Changing a nanobody against a Bacteroidota acylphosphatase

Target, acylphosphatase from Bacteroidota: MVYAIKLHIEGKVQGVNYRYSAMQQAISLQLCGWVKNNADGTVSAHVEGPKEIVELFITWCKQGPSDAQVLHVEIENAEPENFSEFKIIR

Starting nanobody binder, numbered sequentially along its chain: QVQLQESGGGLVQPGGSLRLSCSASGSSFSRYVMGWYRQALGKQRELVANITSSDFTYYIDSVKGRFTISRDNAKNMVYLQMNSLKPEDTAVYFCNAFRLSDSGIPTLLEYWGQGTQVTVSS

Structure prediction before any mutation:
Amino acid sequence: MVYAIKLHIEGKVQGVNYRYSAMQQAISLQLCGWVKNNADGTVSAHVEGPKEIVELFITWCKQGPSDAQVLHVEIENAEPENFSEFKIIR
Amino acid sequence: QVQLQESGGGLVQPGGSLRLSCSASGSSFSRYVMGWYRQALGKQRELVANITSSDFTYYIDSVKGRFTISRDNAKNMVYLQMNSLKPEDTAVYFCNAFRLSDSGIPTLLEYWGQGTQVTVSS
């Protein structure tokens, strides 16, 4: 069963290795999808996998890497697109 | 709704060990991602470890190999075994329960304990 969501992450989250760290986290958890920087300084992600593993990923996203300062994580429904990997995208 | 109570904190010398316990009350304990966070004086609260309902675990790098999170769904308990403790592990440790709601727009369901102090000093 594939669970899919989108995340919108606000705070000091660009220029602090957030996207790379998120990708490494997702790969270690065997999740698929993508992460990107937005022009407004926020980060967006789409993540797919078992619900409890997606939940675990969200708890990491709320923390981020050590130089990040995450102020808010917004969650939206997403349709599964059945990605075969997790990538940083533009 | 979940209520969480931590115990097992205390004073320990560097290199020592402590085991923290978190008792959970309320329905559906087994469906939550359980976790331990810590907050040192003057710092932001940080994740330490998580464990899913299926016993998948995550640890931050600074505690890997020294700390072990576990759960006992029959007793509604979560544990953090802390070995090889260092002064930088000194903090208030909080138990956390987290999940997304099952239906509709996903909603974060998150609950916190009140914390237990761990102090590592010679």
């Amino acid at each position: 069963m594939v669970y899919a969501i989108k995340l919108h992450i606000e705070g000091k989250v660009q220029g602090v290795n957030y996207r790379y760290s998120a990708m490494q986290q997702a790969i270690s958890l065997q999740l698929c999808g993508w992460v990107k920087n937005n022009a407004d300084g926020t980060v967006s992600a789409h993540v797919e996998g078992p619900k409890e593993i997606v939940e675990l990923f969200i708890t990491w996203c709320k923390q981020g890497p050590s130089d990040a300062q995450v102020l808010h994580v917004e969650i939206e429904n997403a349709e599964p697109e059945n990605f075969s990997e997790f990538k940083i995208i533009r | 709704q979940v209520q969480l109570q931590e115990s097992g904190g205390g004073l320990v010398q560097p290199g020592g060990s402590l085991r923290l316990s978190c008792s959970a009350s309320g329905s559906s304990f087994s469906r939550y991602v359980m976790g331990w966070y810590r907050q040192a004086l003057g710092k932001q609260r940080e994740l330490v470890a998580n464990i899913t309902s299926s016993d998948f675990t995550y640890y931050i790098d600074s505690v890997k190999g020294r700390f072990t999170i576990s759960r006992d769904n029959a007793k509604n308990m979560v544990y953090l075994q802390m070995n090889s403790l260092k002064p930088e592990d000194t903090a208030v440790y909080f138990c956390n329960a987290f999940r997304l709601s099952d239906s509709g727009i996903p909603t974060l369901l998150e609950y916190w304990g009140q914390g237990t102090q761990v102090t590592v000093s010679s």

All structures and outcomes here are a model's predictions, plausible but unverified by experiment.

1. Q: In the starting binder, the first incumbent, CDR2 Asn50 touches target Leu56 and hydrogen-bonds to Thr59. In CDR3, Leu100 contacts target Tyr3, Lys51, Glu55 and Ile58, while Ile105 grazes target Asn77. Does N50G+L100F+I105L retain, exceed or fall short of the incumbent's predicted binding?
A: It falls far short. No reliable pose emerges. Glycine cannot supply asparagine's side-chain hydrogen bond, and phenylalanine may crowd its neighbours.

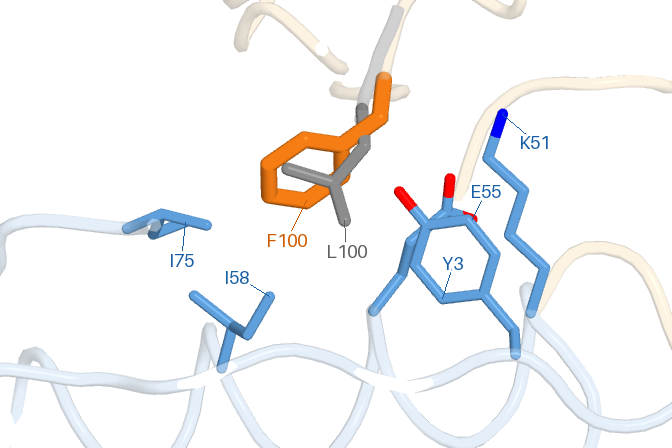
L100F overlaid on the earlier pose near target Tyr3, Glu55 and Ile58, with the old side chain gray, the new one orange and target residues blue. The close-ups each come from a single predicted structure, whose polar contacts are dashed; the description keeps to bonds found in a majority of the models.

2. Q: Binder Ser53 in CDR2 hydrogen-bonds to target Glu52, and CDR3 Arg99 lies near the similarly charged target Lys51. If S53D+R99K is made, would you expect a stronger or weaker binder?
A: Much weaker, in the model, which cannot place it confidently. Aspartate probably repels target Glu52, while lysine keeps a positive charge at binder position 99.

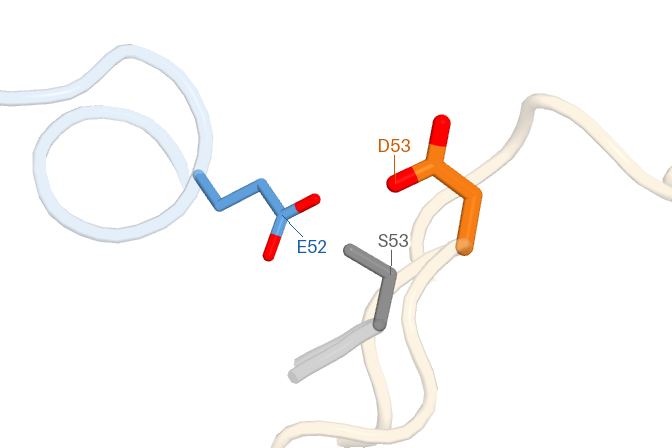
S53D beside target Glu52.

3. Q: CDR2 Tyr58 rests against target Gln25 and Leu56, and CDR3 Phe98 against the target's helical Glu55, Ile58 and Thr59. Predicted weaker or stronger: the binder with Y58D+F98W?
A: Much stronger, and this variant becomes the incumbent. Asp58 hydrogen-bonds to target Gln25 and still touches Leu56. Trp98 lies against target Glu55, Ile58 and Lys62 and hydrogen-bonds to Thr59. Framework Arg45 gains a backbone hydrogen bond to target Gln63, though binder Leu100 leaves target Tyr3. Adding polar bonds while keeping packing plausibly helps, but neither change can be credited alone.

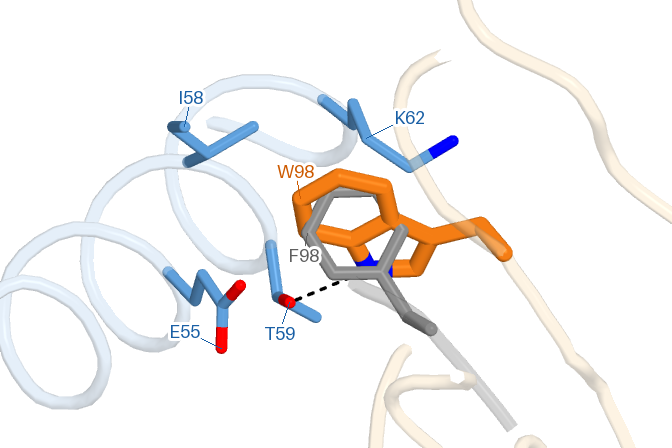
F98W with target Glu55, Ile58, Thr59 and Lys62.

4. Q: In CDR2, Asn50 hydrogen-bonds to target Thr59, and Thr52 and Ser53 to target Glu52. Binder Thr52 also touches target Leu56. Would N50S+T52Y+S53N be a predicted gain or loss for binding?
A: A large loss. The pose is uncertain. Serine may be too short to reach target Thr59, and tyrosine too bulky to sit against the helix.

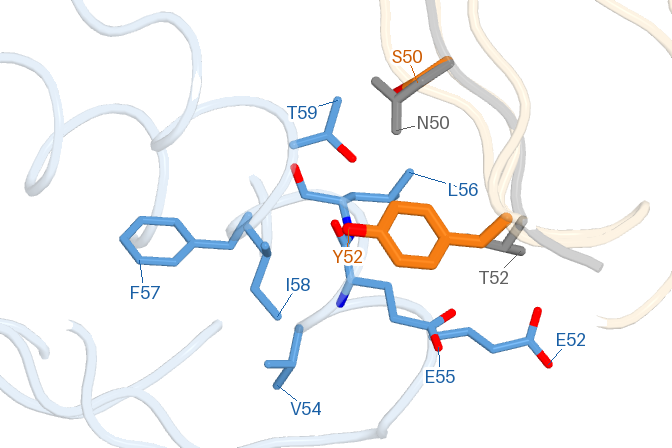
T52Y and N50S overlaid on the earlier pose near target Glu52, Leu56 and Thr59.

5. Q: CDR1 Val33 touches target Glu55, CDR2 Thr57 skims target Leu56, and binder Asp58 contacts target Gln25 and Leu56. Should V33G+T57S+D58V be considered a predicted gain-of-binding variant?
A: No, it loses heavily. Binder Gly33 and Ser57 make no lasting contact, and Val58 keeps only target Leu56. Binder Arg45 loses its bond to target Gln63. New packing by binder Asn50 and Phe56 apparently cannot make up for these losses.

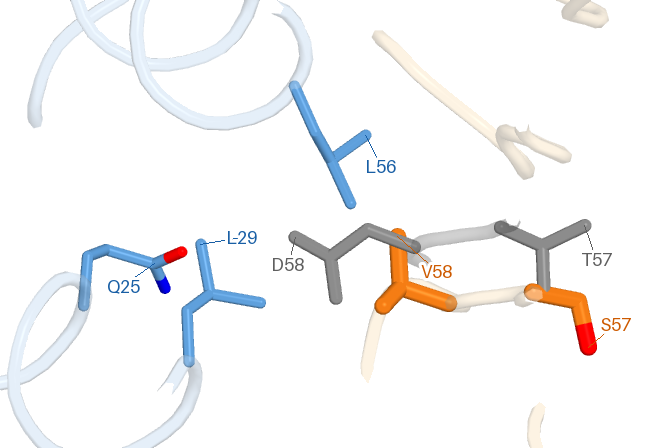
D58V and T57S with target Gln25, Leu29 and Leu56.

6. Q: CDR2 Ser54 hydrogen-bonds to target Glu52. In CDR3, Pro106 meets Ile75 on a target strand, and Glu110 forms a salt bridge with target Lys62. Is S54N+P106H+E110L expected to bind less well than the incumbent?
A: Yes, far less well. The model finds no convincing complex. Leucine cannot form the salt bridge, a likely cost, though the other changes may contribute.

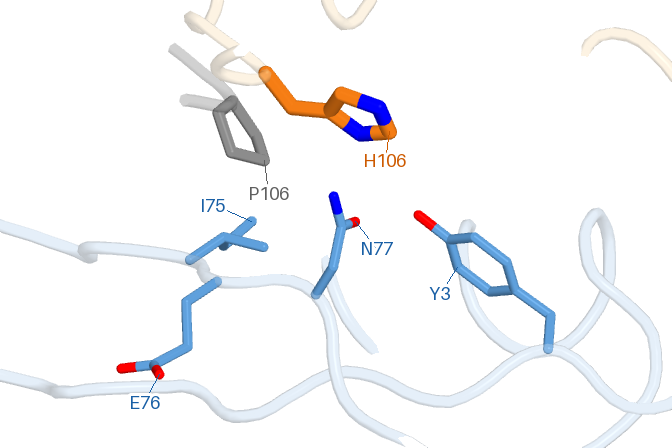
P106H overlaid on the earlier pose near target Ile75, Glu76 and Asn77.

7. Q: Binder Val33 sits against target Glu55, and CDR3 Leu108 against target Lys62 and Val73. Does V33Y+L108M retain, exceed or fall short of the incumbent's modelled binding?
A: It falls short by a wide margin. With no dependable pose, contacts cannot explain why, though tyrosine may overfill valine's space.

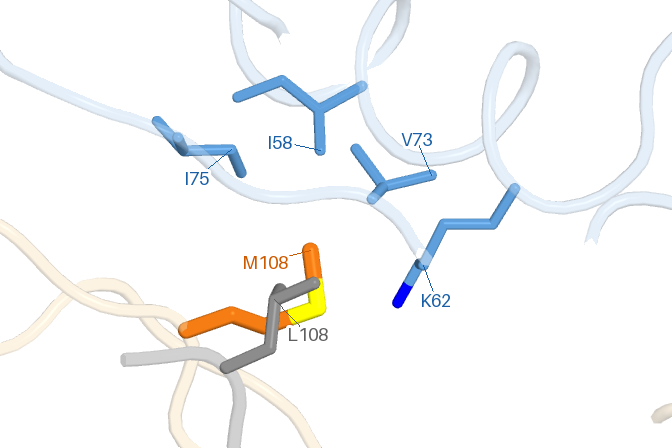
L108M with target Ile58, Lys62, Val73 and Ile75.

8. Q: Binder Thr52 and Asp58 hydrogen-bond to target Glu52 and Gln25 respectively, and both touch target Leu56. With T52H+D58L, would you predict a stronger or weaker binder?
A: Much weaker. His52 touches target Glu52 but hydrogen-bonds to Glu55 instead, and Leu58 retains only target Leu56. Binder Ser53 and Ser54 lose their backbone bonds to target Glu52, suggesting that the larger histidine displaces their loop.

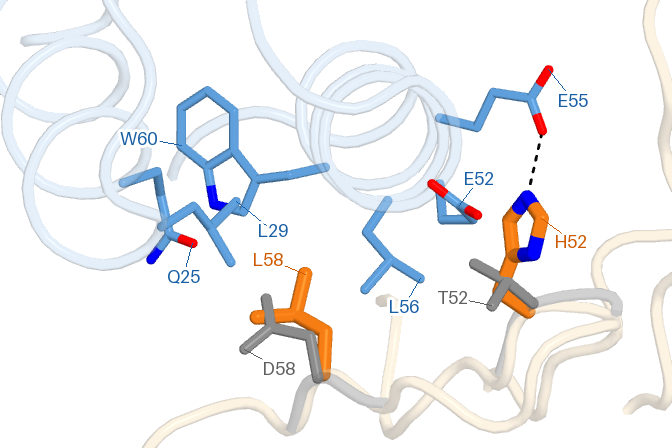
T52H and D58L with target Gln25, Glu52, Glu55 and Leu56.

9. Q: Binder Asn50 and Ser54 hydrogen-bond to target Thr59 and Glu52 respectively, and binder Pro106 touches target Ile75. Weaker or stronger in the model: the binder with N50K+S54H+P106K?
A: Far weaker. Its placement is unresolved. Lysine and histidine may be too large to preserve the close hydrogen bonding of CDR2.

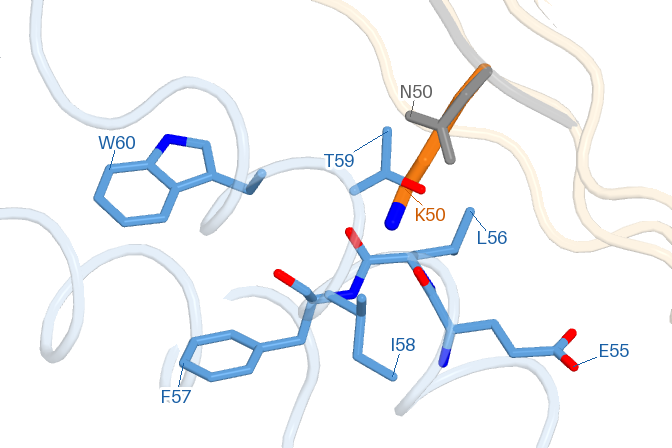
N50K overlaid on the earlier pose near target Glu55, Leu56 and Thr59.

10. Q: CDR2 Phe56 covers target Glu52 and Ile53, binder Asp58 bonds to target Gln25, and binder Glu110 pairs with target Lys62. Would F56R+D58F+E110W be a gain or a loss for computed binding?
A: A large loss. No trustworthy pose results. Replacing both acids with aromatic rings probably sacrifices their polar links, and arginine's effect cannot be separated.

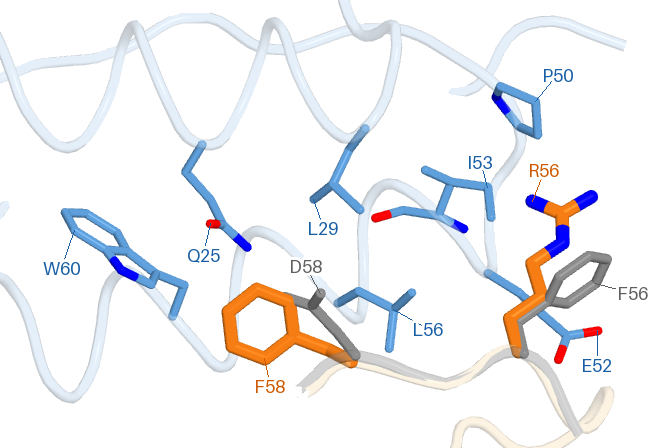
D58F and F56R overlaid on the earlier pose near target Gln25, Glu52, Ile53 and Leu56.

11. Q: Binder Ser54 bonds to target Glu52, and binder Leu100 now rests on target Ile75. Should S54T+L100Y count as a predicted gain of binding?
A: No, predicted binding drops sharply. The model settles on no clear pose. Threonine's extra methyl group could disturb the CDR2 turn, or tyrosine could fit poorly against the strand.

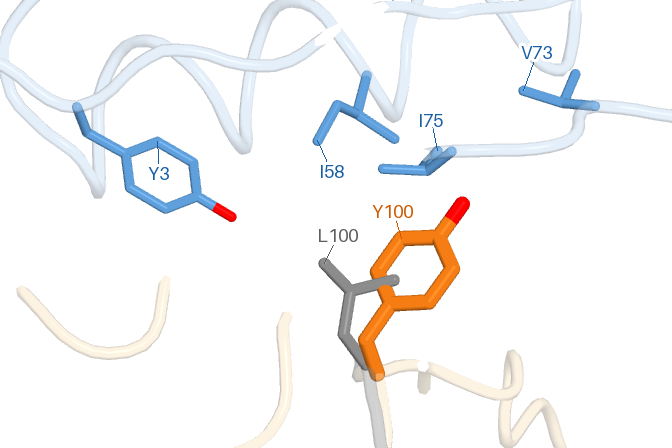
L100Y overlaid on the earlier pose near target Tyr3, Ile58, Val73 and Ile75.

12. Q: Binder Phe56 touches target Glu52 and Ile53, while binder Trp98 spans target Glu55, Ile58 and Lys62 and bonds to Thr59. Is F56W+W98Y predicted to bind less well than the incumbent?
A: Yes, much less well. The complex is poorly defined. Both positions stay aromatic, so ring size and the placement of hydrogen-bond donors probably matter.

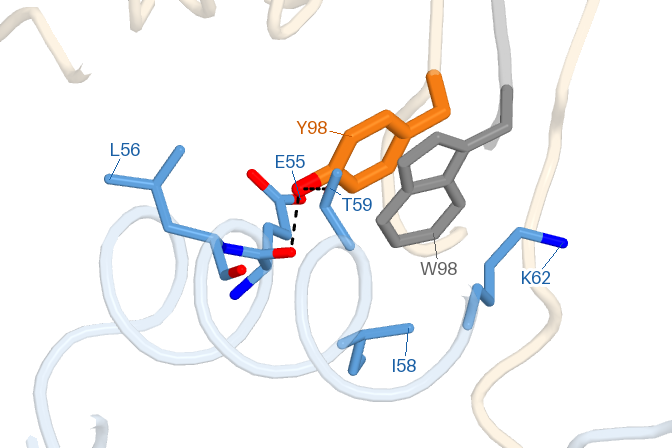
W98Y with target Glu55, Ile58, Thr59 and Lys62.

13. Q: Binder Val33 meets target Glu55, and binder Asp58 meets target Gln25 and Leu56. Does V33L+D58P retain, exceed or fall short of the incumbent's expected binding?
A: It falls far short. No pose is well supported. Proline cannot reproduce aspartate's hydrogen bond and may distort the backbone, while leucine adds bulk beside the helix.

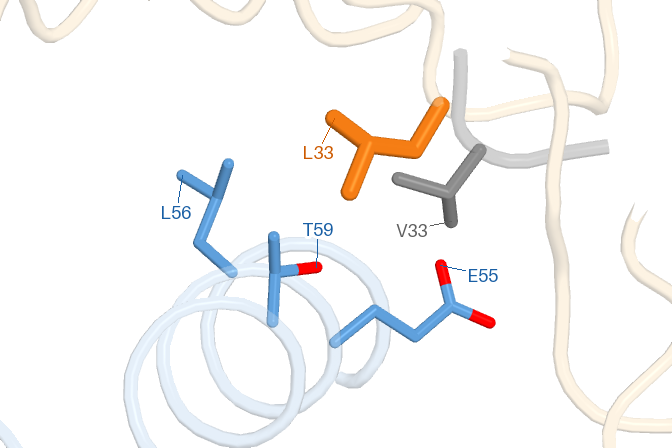
V33L with target Glu55, Leu56 and Thr59.

14. Q: Binder Phe56 contacts target Glu52 and Ile53. In CDR3, Pro106 touches target Ile75, and Leu108 touches target Lys62 and Val73. If F56Y+P106L+L108I is made, would you predict a stronger or weaker binder?
A: Stronger, and these changes carry forward in the new incumbent. Tyr56 keeps the same partners, Leu106 extends along target Ile75, Glu76 and Asn77, and Ile108 adds target Ile75. Broader packing on the strand is the likely benefit, although no change is tested alone.

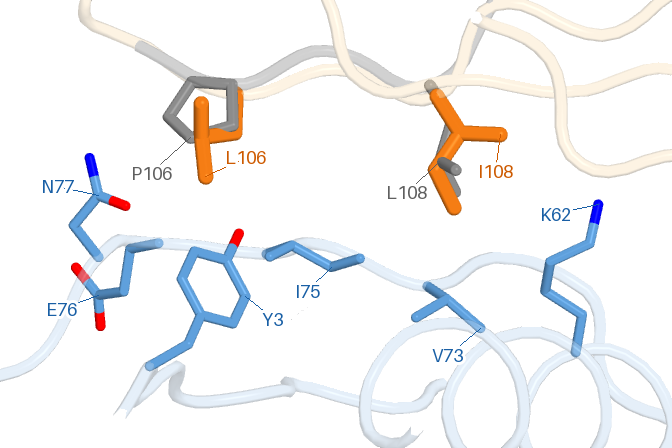
L108I and P106L with target Lys62, Val73, Ile75, Glu76 and Asn77.

15. Q: Binder Trp98 engages target Glu55, Ile58, Thr59 and Lys62, and binder Leu106 lines target Ile75 through Asn77. Predicted weaker or stronger: the binder with W98Y+L106F?
A: Weaker. Tyr98 touches target Ile58 and bonds to the backbone of Glu55, but gives up Thr59 and Lys62. Phe106 keeps the strand contacts and adds a backbone bond to target Ile75, as binder Gly104 does to target Asn77. Binder Ser53 loses a bond to target Glu52. The losses along the helix seem to outweigh the gains along the strand.

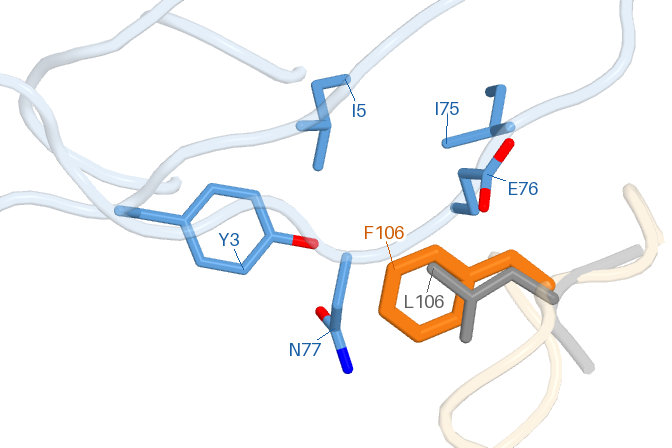
L106F with target Tyr3, Ile75, Glu76 and Asn77.

16. Q: Binder Thr52 bonds to target Glu52 and touches target Leu56, which binder Thr57 only brushes. Would T52R+T57Y be a gain or a loss for modelled binding?
A: A large loss. The pose shifts, and neither new residue holds a consistent contact. Binder Asn50 and Ser53 lose bonds to target Thr59 and Glu52 respectively. Arginine's charge complements glutamate, but its length probably does not suit this site.

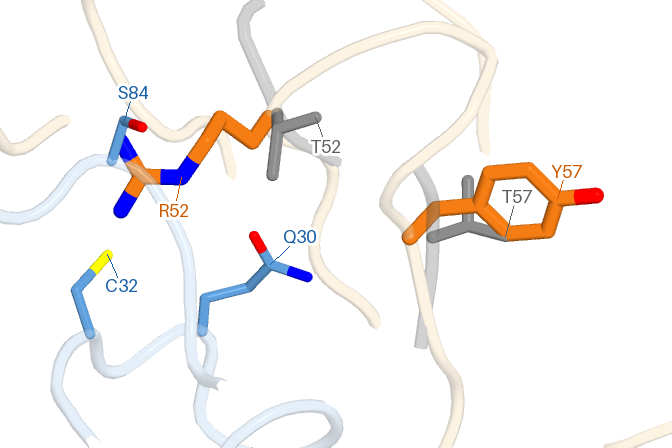
T52R and T57Y with target Gln30, Cys32 and Ser84, the old binder overlaid on the new pose.

17. Q: Binder Ser54 bonds to target Glu52, binder Tyr56 covers target Glu52 and Ile53, and binder Asp58 contacts target Gln25 and Leu56. Is S54T+Y56E+D58A expected to bind less well than the incumbent?
A: Yes, less well. Thr54 scarcely reaches target Glu52, Glu56 keeps its packing but brings a like charge near that glutamate, and Ala58 retains only target Leu56. Binder Asn50 and Thr52 also lose hydrogen bonds. Repulsion and lost polar links probably both contribute.

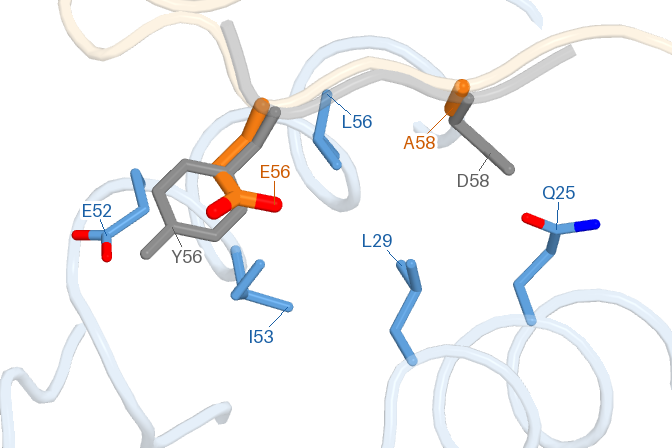
Y56E and D58A with target Gln25, Glu52, Ile53 and Leu56.

The best design overall is variant 14, which carries F56Y+Y58D+F98W+P106L+L108I. It has a confidently modelled interface and is predicted to bind far better than the start.

Final sequence: QVQLQESGGGLVQPGGSLRLSCSASGSSFSRYVMGWYRQALGKQRELVANITSSDYTDYIDSVKGRFTISRDNAKNMVYLQMNSLKPEDTAVYFCNAWRLSDSGILTILEYWGQGTQVTVSS

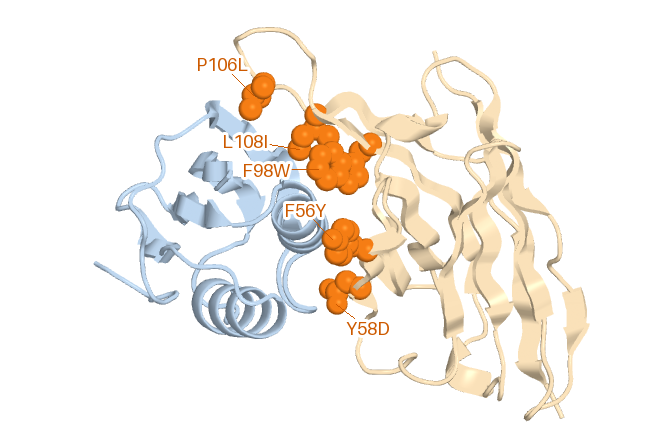
The final complex, with the target pale blue, the binder pale orange and side chains that differ from the start as orange spheres.

What does this target want? Because every variant combines changes, the preferences at single positions are inferences. Against the target helix bearing Glu52 and Thr59, the predictions favor compact polar residues in CDR2: Asn50, Thr52, Ser53 and Ser54. They also favor a small hydrophobic binder Val33, phenylalanine or tyrosine at binder position 56, and binder Asp58 to hydrogen-bond with target Gln25.

In CDR3, they favor Trp98, which combines broad packing with a hydrogen bond to target Thr59, and acidic Glu110 opposite target Lys62. The binder's aliphatic Leu100, Leu106 and Ile108 gather around target Ile75, while framework Arg45 and Leu47 make backbone bonds to target Gln63.

The predictions argue against enlarging binder positions 33, 50, 52 and 54, placing acids beside target Glu52, shrinking binder Trp98 to tyrosine, and trading the binder's Asp58 or Glu110 for hydrophobic side chains.